The target was a bacterial acylphosphatase: MRRWEIDVQGKVQGVLFRASARDVAKKLGLKGYAMNCGDGTVHISVEGPEEQLDQFLQWCHQGPPAAVVTAVDHKISEPVGYQEFFIKR

The starting binder was a nanobody, numbered here sequentially along its chain: QVQLQESGGGLVQAGGSLRLSCAASGSNFKTLGEDWDRQAPGKQRELVATIDANGDTDYADSVKGRFTISRDNAKNTVYLQMNSLKPEDTAVYYCNALIMLANGQLETYWGQGTQVTVSS

Predicted complex (target, then binder):
């Protein structure tokens, strides 16, 4: 069980990125949140088993069909104990 | 390529039961997690039940205690057991799955839907 802080750059806001991330995370059994940032990026805090975190990160490079992802960065942090995956304002 | 096919829908009286099936077919894929959604005429599609990659389940409040999602990995099939059906459960039910393809890409696939009609 680990937590990853992920930052996604590109044309990633207004393209259903956060809603798609929630769907993918739920299907992978991951908890956390996705948030639009003021600089045009999407920030995702997500925790769960490492295998599913790797699959989620790989999905972040794809994004939903309308997205154009140019960079994905992540850092490892301590788990928080999220109970769900939600969209954060 | 991967295809999802729902079956098991139909007409049933209130208080009755139905079991829906969602079978995945194709070559070189892995199913990671699956949902059942439903959409009644003129309404927004809603999530009904989910089973994730770890086998953990969750349900909409409107169906808790009445519906049960389960998975048979040997058959690549997910089931939705619907008990104590109510007229408000009338909808087209869709399965959808997150699938990992042979190239490692993740894609969501949707079935065509199966109609459930609950009469009073």
């Amino acid at each position: 069980m680990r937590r990853w802080e992920i930052d996604v750059q590109g044309k990633v806001q207004g393209v259903l990125f956060r809603a798609s991330a929630r769907d993918v995370a739920k299907k992978l059994g991951l908890k956390g949140y996705a948030m639009n940032c003021g600089d045009g990026t999407v920030h995702i805090s997500v925790e769960g088993p490492e295998e599913q975190l790797d699959q989620f990160l790989q999905w972040c490079h794809q994004g939903p069909p309308a997205a154009v992802v140019t960079a994905v960065d992540h850092k490892i942090s301590e788990p928080v104990g999220y109970q769900e995956f939600f969209i954060k304002r | 390529q991967v295809q999802l096919q729902e079956s098991g829908g139909g007409l049933v009286q209130a208080g009755g039961s139905l079991r829906l099936s969602c079978a995945a077919s194709g070559s070189n894929f892995k199913t990671l997690g699956e949902d059942w959604d439903r959409q009644a005429p003129g309404k927004q599609r809603e999530l009904v039940a989910t089973i994730d990659a770890n086998g953990d389940t969750d349900y909409a409040d409107s169906v808790k205690g009445r519906f049960t999602i389960s998975r048979d990995n040997a058959k690549n099939t997910v089931y939705l057991q619907m008990n104590s059906l109510k007229p408000e459960d009338t909808a087209v039910y869709y399965c959808n799955a997150l699938i990992m393809l042979a190239n490692g890409q993740l894609e969501t696939y949707w079935g065509q839907g199966t109609q459930v009609t609950v009469s009073s």

All structures and outcomes were computed rather than measured, with each effect judged by comparing predicted interfaces.

The first candidate carried N54T in the binder's CDR2, and the modelled interface improved. The asparagine had hydrogen-bonded to target Q52, whereas threonine only grazed L28, G29, P49 and Q52. That hydrogen bond was evidently dispensable, and a compact side chain may have suited this edge of the site better. T54 entered the parent sequence.

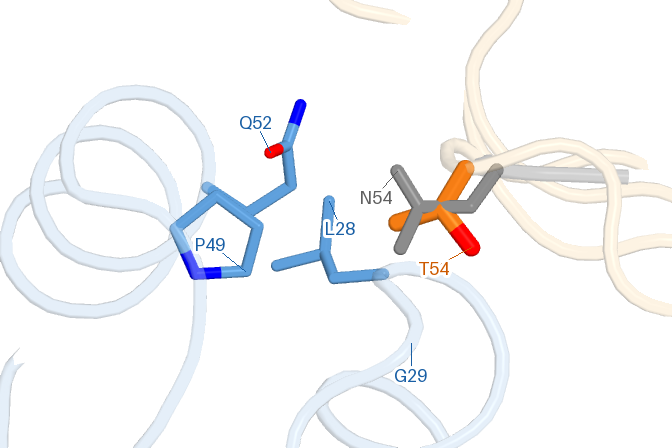
N54T beside target L28, G29, P49 and Q52, with the old side chain in gray, the new one in orange and target residues in blue. The close-ups each come from a single predicted structure, whose polar contacts are dashed; the text follows the consensus of the predictions, so the two can differ.

D58K, also in CDR2, made the nanobody more likely to bind, by the model. Neither side chain held a steady contact with the target, so the contacts did not explain the gain from this charge reversal. K58 was carried forward.

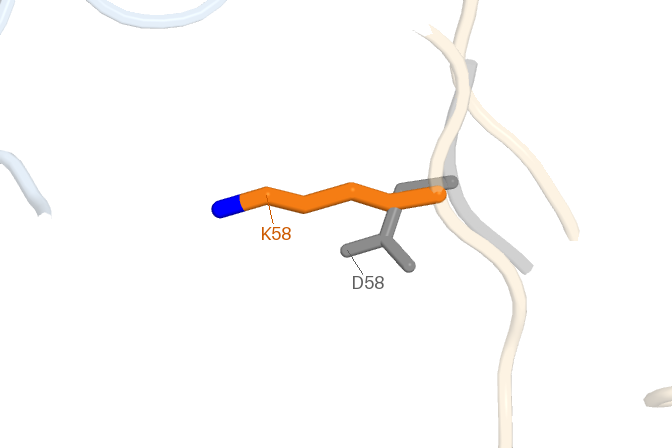
D58K, with no target residue close enough to be drawn.

With L98F in CDR3, the modelled interface deteriorated sharply. Phenylalanine lay against the same target helix residues as leucine had: V24, K27 and L28. Nearby contacts shifted, however, with binder D52 leaving K27, Q105 leaving Q62, and L106 moving from Q55 to Q58. The ring was probably too bulky to fit without disturbing its neighbors.

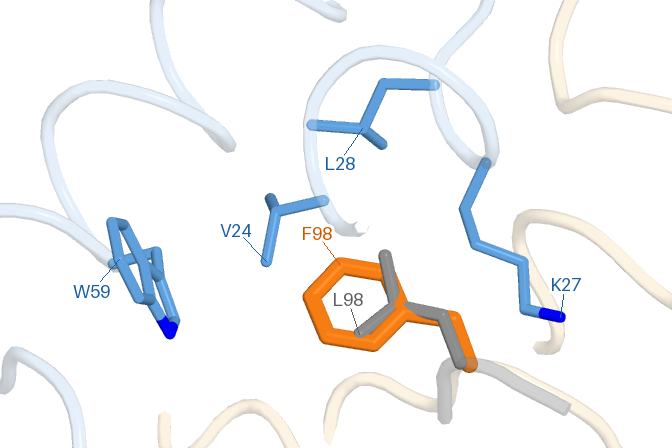
L98F with target V24, K27, L28 and W59.

L106I in CDR3 left the modelled interface essentially unchanged. Isoleucine preserved the packing on target Q55 and W59 and the backbone hydrogen bond to Q62. It also reached Q58, while binder Q105 lost its contact with Q62. Either branched hydrophobic side chain seemed to serve, and the parent sequence kept leucine.

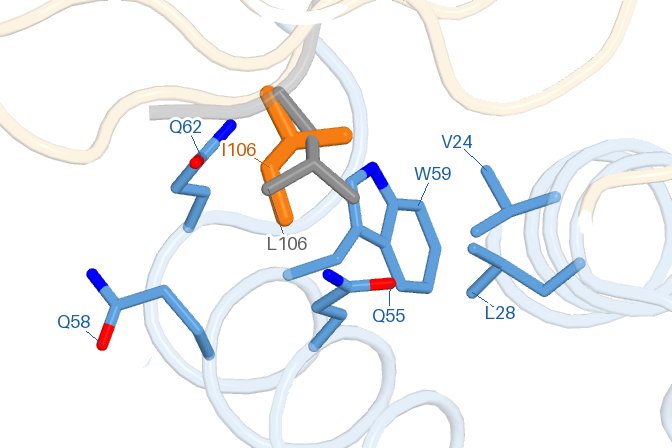
L106I among target V24, L28, Q55, Q58, W59 and Q62.

The candidate with K30R in CDR1 was about as likely to bind as the parent sequence, by the model. Lysine and arginine both offer a positive charge on a long, flexible chain, and each formed a salt bridge with target E51. K30 stayed.

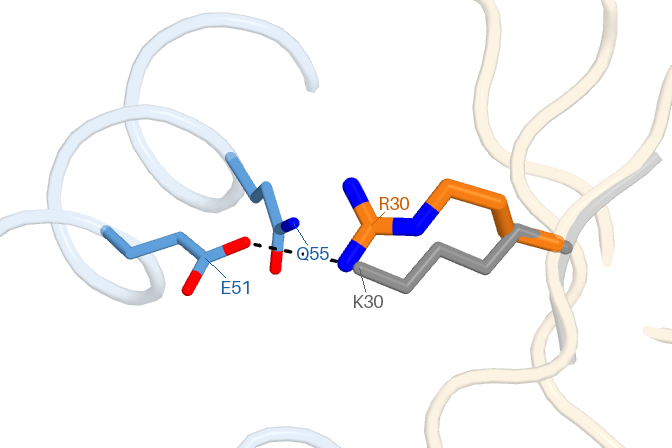
K30R near target E51 and Q55.

D52I/L98F, spanning CDR2 and CDR3, made binding far less likely, by the model. Binder D52 had rested on target K27 and G29, and L98 on V24, K27 and L28, but this candidate could not be placed reliably on the target. Since L98F had been very damaging alone, the effect of I52 remained unknown.

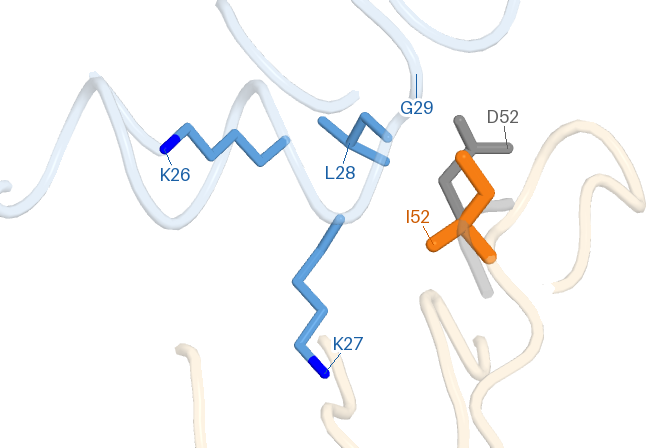
D52I beside target K26, K27, L28 and G29.

N96T/A97P in CDR3 caused the modelled interface to deteriorate. Threonine kept the hydrogen bonding to target K27, now through backbone as well, while proline lost alanine's faint contact with that lysine. Binder D35 also drew near the like-charged target D23. Proline restricts the backbone and may have strained the base of the loop, but the two substitutions were not tested separately.

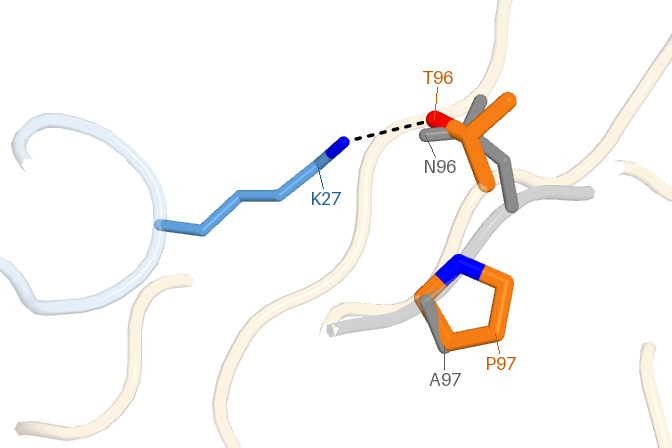
N96T/A97P with target K27.

G33D in CDR1 left the nanobody much less likely to bind, by the model. The glycine had just brushed target K27, and with aspartate no dependable binding pose emerged. An acid beside a lysine might look attractive, but this position probably lacked room for the side chain or needed glycine's backbone freedom.

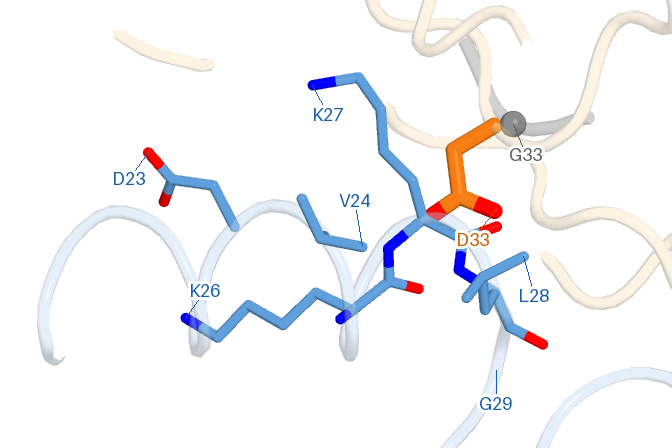
G33D laid onto the parent sequence's pose, with target D23, V24, K26, K27, L28 and G29.

The modelled interface also deteriorated greatly with L32F in CDR1. Like leucine, phenylalanine packed between the target helices on L28 and Q55. Binder G33 and G104 gained backbone hydrogen bonds to K27 and Q58, respectively, while D35 approached D23. The added bonds did not rescue the candidate, which suggested that the ring fitted this space poorly.

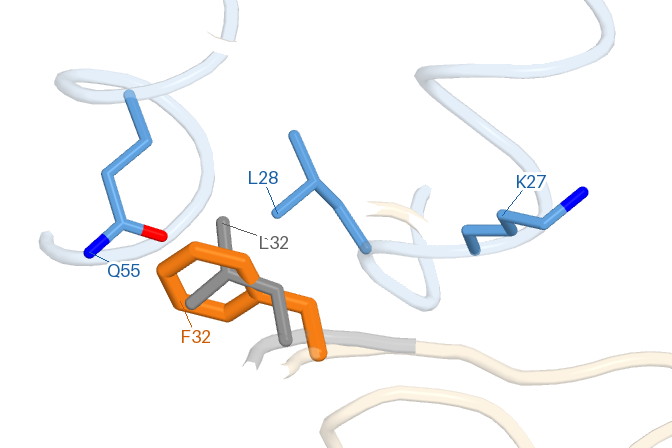
L32F against target K27, L28 and Q55.

D35Q, at the end of CDR1, lowered the modelled likelihood of binding. Aspartate had formed a salt bridge with target K27, whereas neutral glutamine merely leaned against it. Losing the charge pair was the likely cause, and D35 was retained.

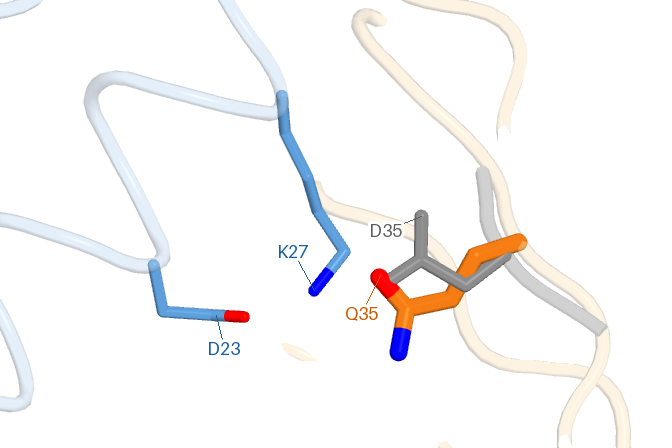
D35Q near target D23 and K27.

With Q105R/T108I in CDR3, the modelled interface improved. Arginine lay on target Q62 as glutamine had, and isoleucine packed on K27, where threonine had made no lasting contact. Binder G104 gained a backbone hydrogen bond to Q58, and L106 shifted from W59 to Q58. A lysine's hydrocarbon stem is a plausible partner for isoleucine, but neither substitution could be credited alone. Both joined the parent sequence.

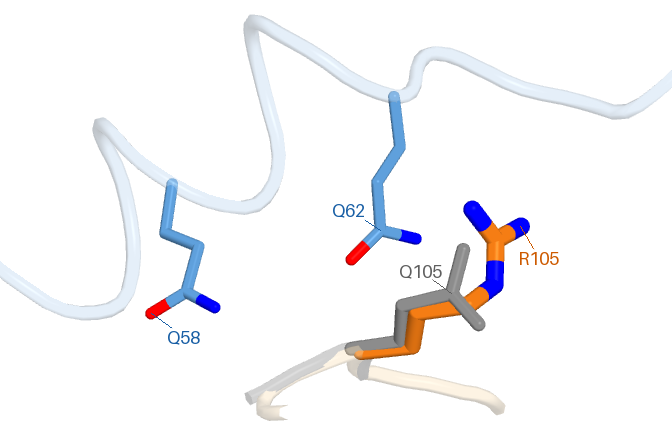
Q105R beside target Q58 and Q62.

D52T in CDR2 made no appreciable difference to the modelled interface. Threonine stayed on target G29 but let go of K27, while binder I108 picked up a contact with D23. Unlike position 35, this one did not appear to need an acid. The parent sequence kept D52.

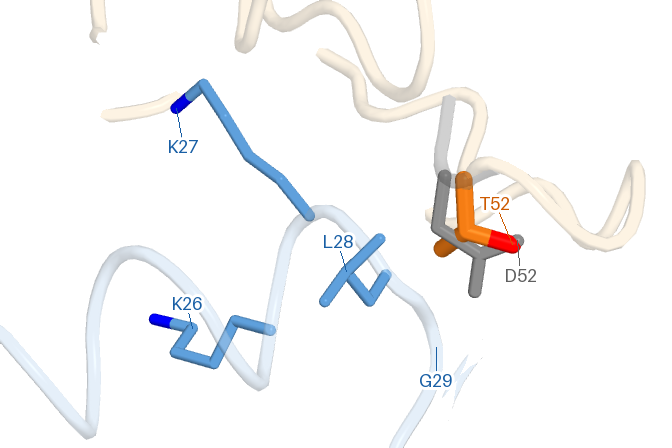
D52T with target K26, K27, L28 and G29.

N28I/L106I left binding about equally likely, by the model. Binder position 28, in CDR1, had no steady target contact with either side chain. I106 held leucine's contacts with Q55, Q58 and Q62 and added W59, while binder A53 reached Q52. The extra packing brought no net benefit, and neither substitution was adopted.

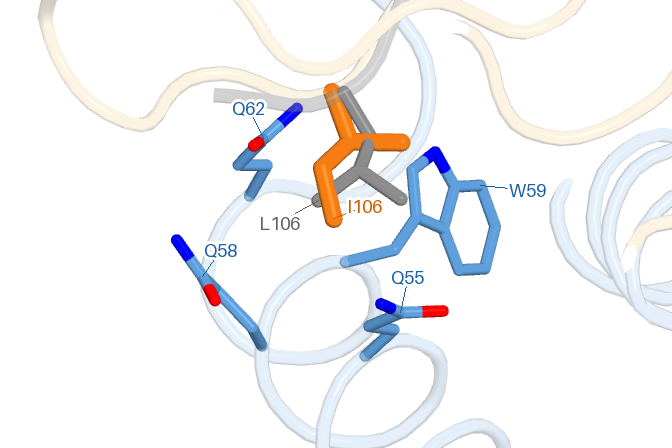
L106I with target Q55, Q58, W59 and Q62.

L32W/T54Y, in CDR1 and CDR2, produced a large deterioration of the modelled interface. Tryptophan extended beyond target L28 and Q55 to E51 and Q52, and tyrosine pressed on G29, P49 and Q52, which threonine had scarcely touched or missed. Binder D52 lost K27, and D35 neared D23. Crowding at position 32 would agree with the L32F result, though the tyrosine's share could not be separated.

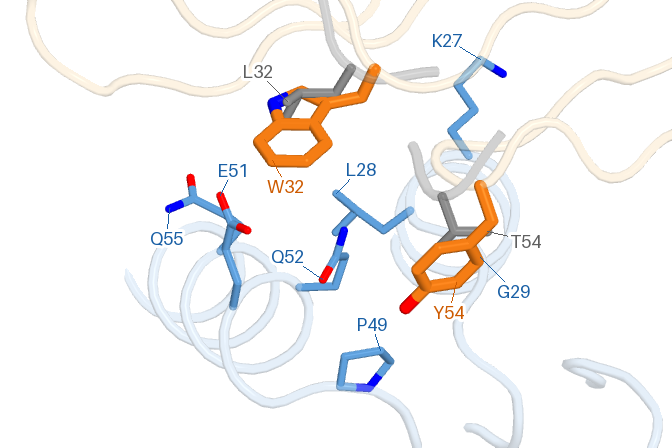
L32W/T54Y among target K27, L28, G29, P49, E51, Q52 and Q55.

The candidate bearing L106S was less likely to bind, by the model. Serine kept the backbone hydrogen bond to target Q62 but gave up the packing on Q55 and Q58, and binder G104 lost its bond to Q58. Given that isoleucine had been tolerated, the position seemed to need enough hydrophobic bulk to cover this helix.

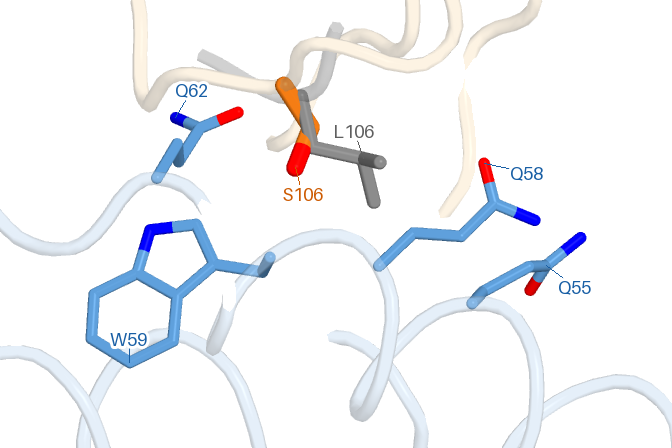
L106S facing target Q55, Q58, W59 and Q62.

Under L98V, the modelled interface deteriorated severely. Valine still met target V24 and K27 but fell short of L28, and binder I108 lost its hold on K27. With both a larger and a smaller side chain faring badly, position 98 appeared closely matched to leucine's length and shape.

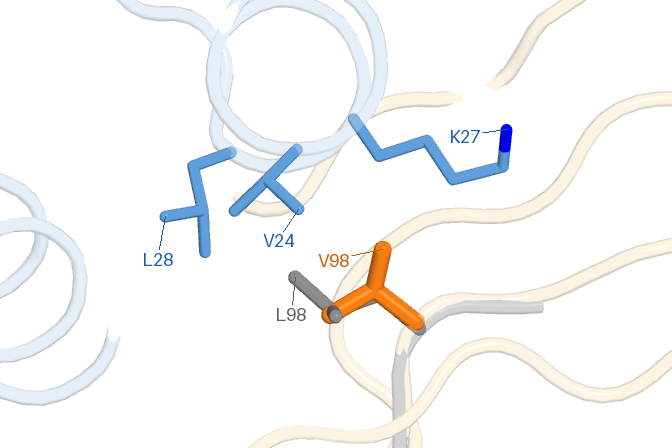
L98V with target V24, K27 and L28.

E34T/L106I neither improved nor harmed the modelled interface noticeably. Position 34, in CDR1, made no steady target contact before or after, and I106 again added W59 to leucine's contacts. Binder I108 reached target D23, and D35 drew near it too, so that like-charge approach was not always accompanied by a loss. The parent sequence stood.

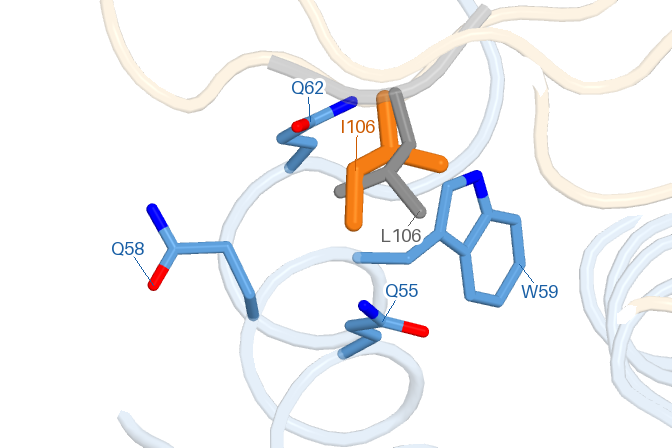
L106I against target Q55, Q58, W59 and Q62.

G33E made the nanobody far less likely to bind, by the model. Where glycine had lightly touched target K27, glutamate left the complex without a trustworthy pose. The longer acid did no better than aspartate, consistent with a need for glycine, although no uncharged replacement was tried.

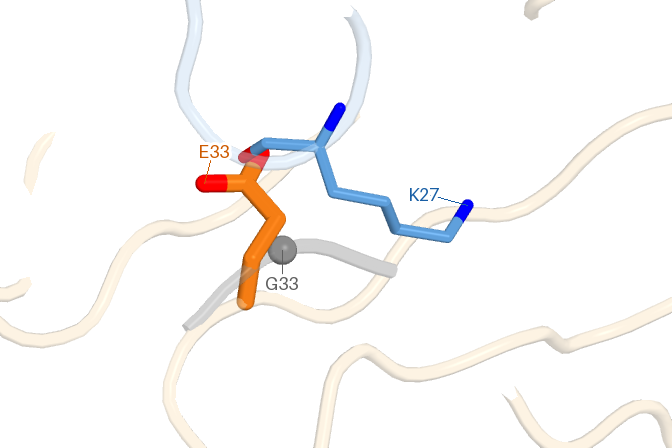
G33E beside target K27.

N103S in CDR3 left the modelled interface much as it was. Neither small polar side chain engaged the target steadily, so there was probably little to gain or lose. N103 remained.

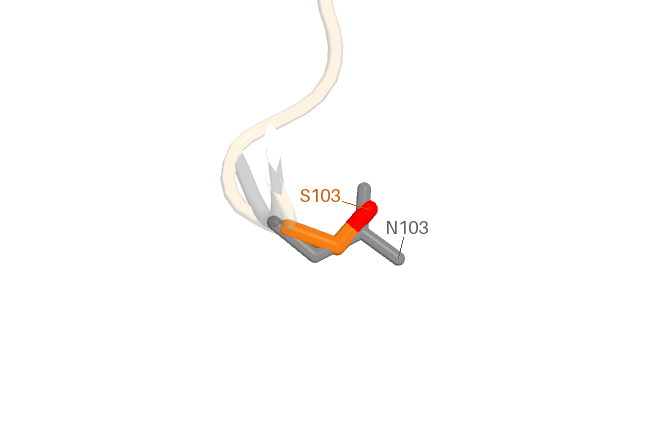
N103S, with no target residue near enough to be drawn.

The best design overall carried N54T/D58K/Q105R/T108I. It had a confidently predicted interface and was far more likely to bind than the starting nanobody, by the model.

Its sequence was: QVQLQESGGGLVQAGGSLRLSCAASGSNFKTLGEDWDRQAPGKQRELVATIDATGDTKYADSVKGRFTISRDNAKNTVYLQMNSLKPEDTAVYYCNALIMLANGRLEIYWGQGTQVTVSS

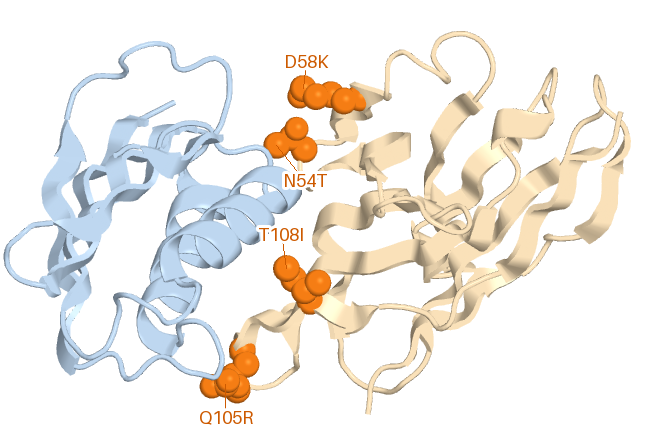
The whole final complex, with the target in pale blue, the binder in pale orange and the side chains that differ from the start as orange spheres.

Against this target, the predictions favored a close aliphatic fit across two helices. Binder L98 covered target V24, K27 and L28, L32 lay on L28 and Q55, and position 106 accepted leucine or isoleucine against Q55 and Q58. Target K27 was the hub, with a salt bridge to binder D35, hydrogen bonds to N96 and the A53 backbone, and packing from D52 and I108. Toward the edges, lysine or arginine at binder position 30 paired with E51, while the backbones of G104 and L106 bonded to Q58 and Q62.

The predictions also favored threonine over asparagine at binder position 54, R105 and I108 as a pair, and lysine at 58, whose benefit remained unexplained since it ended up near the like-charged target K31. They disfavored aromatic rings at 32 and 98, shortening the side chain at 98 or 106, replacing G33 with an acid, removing the charge at 35, and combining T96 with P97. Side chains that fitted the available space generally fared better than larger ones that touched more of the target.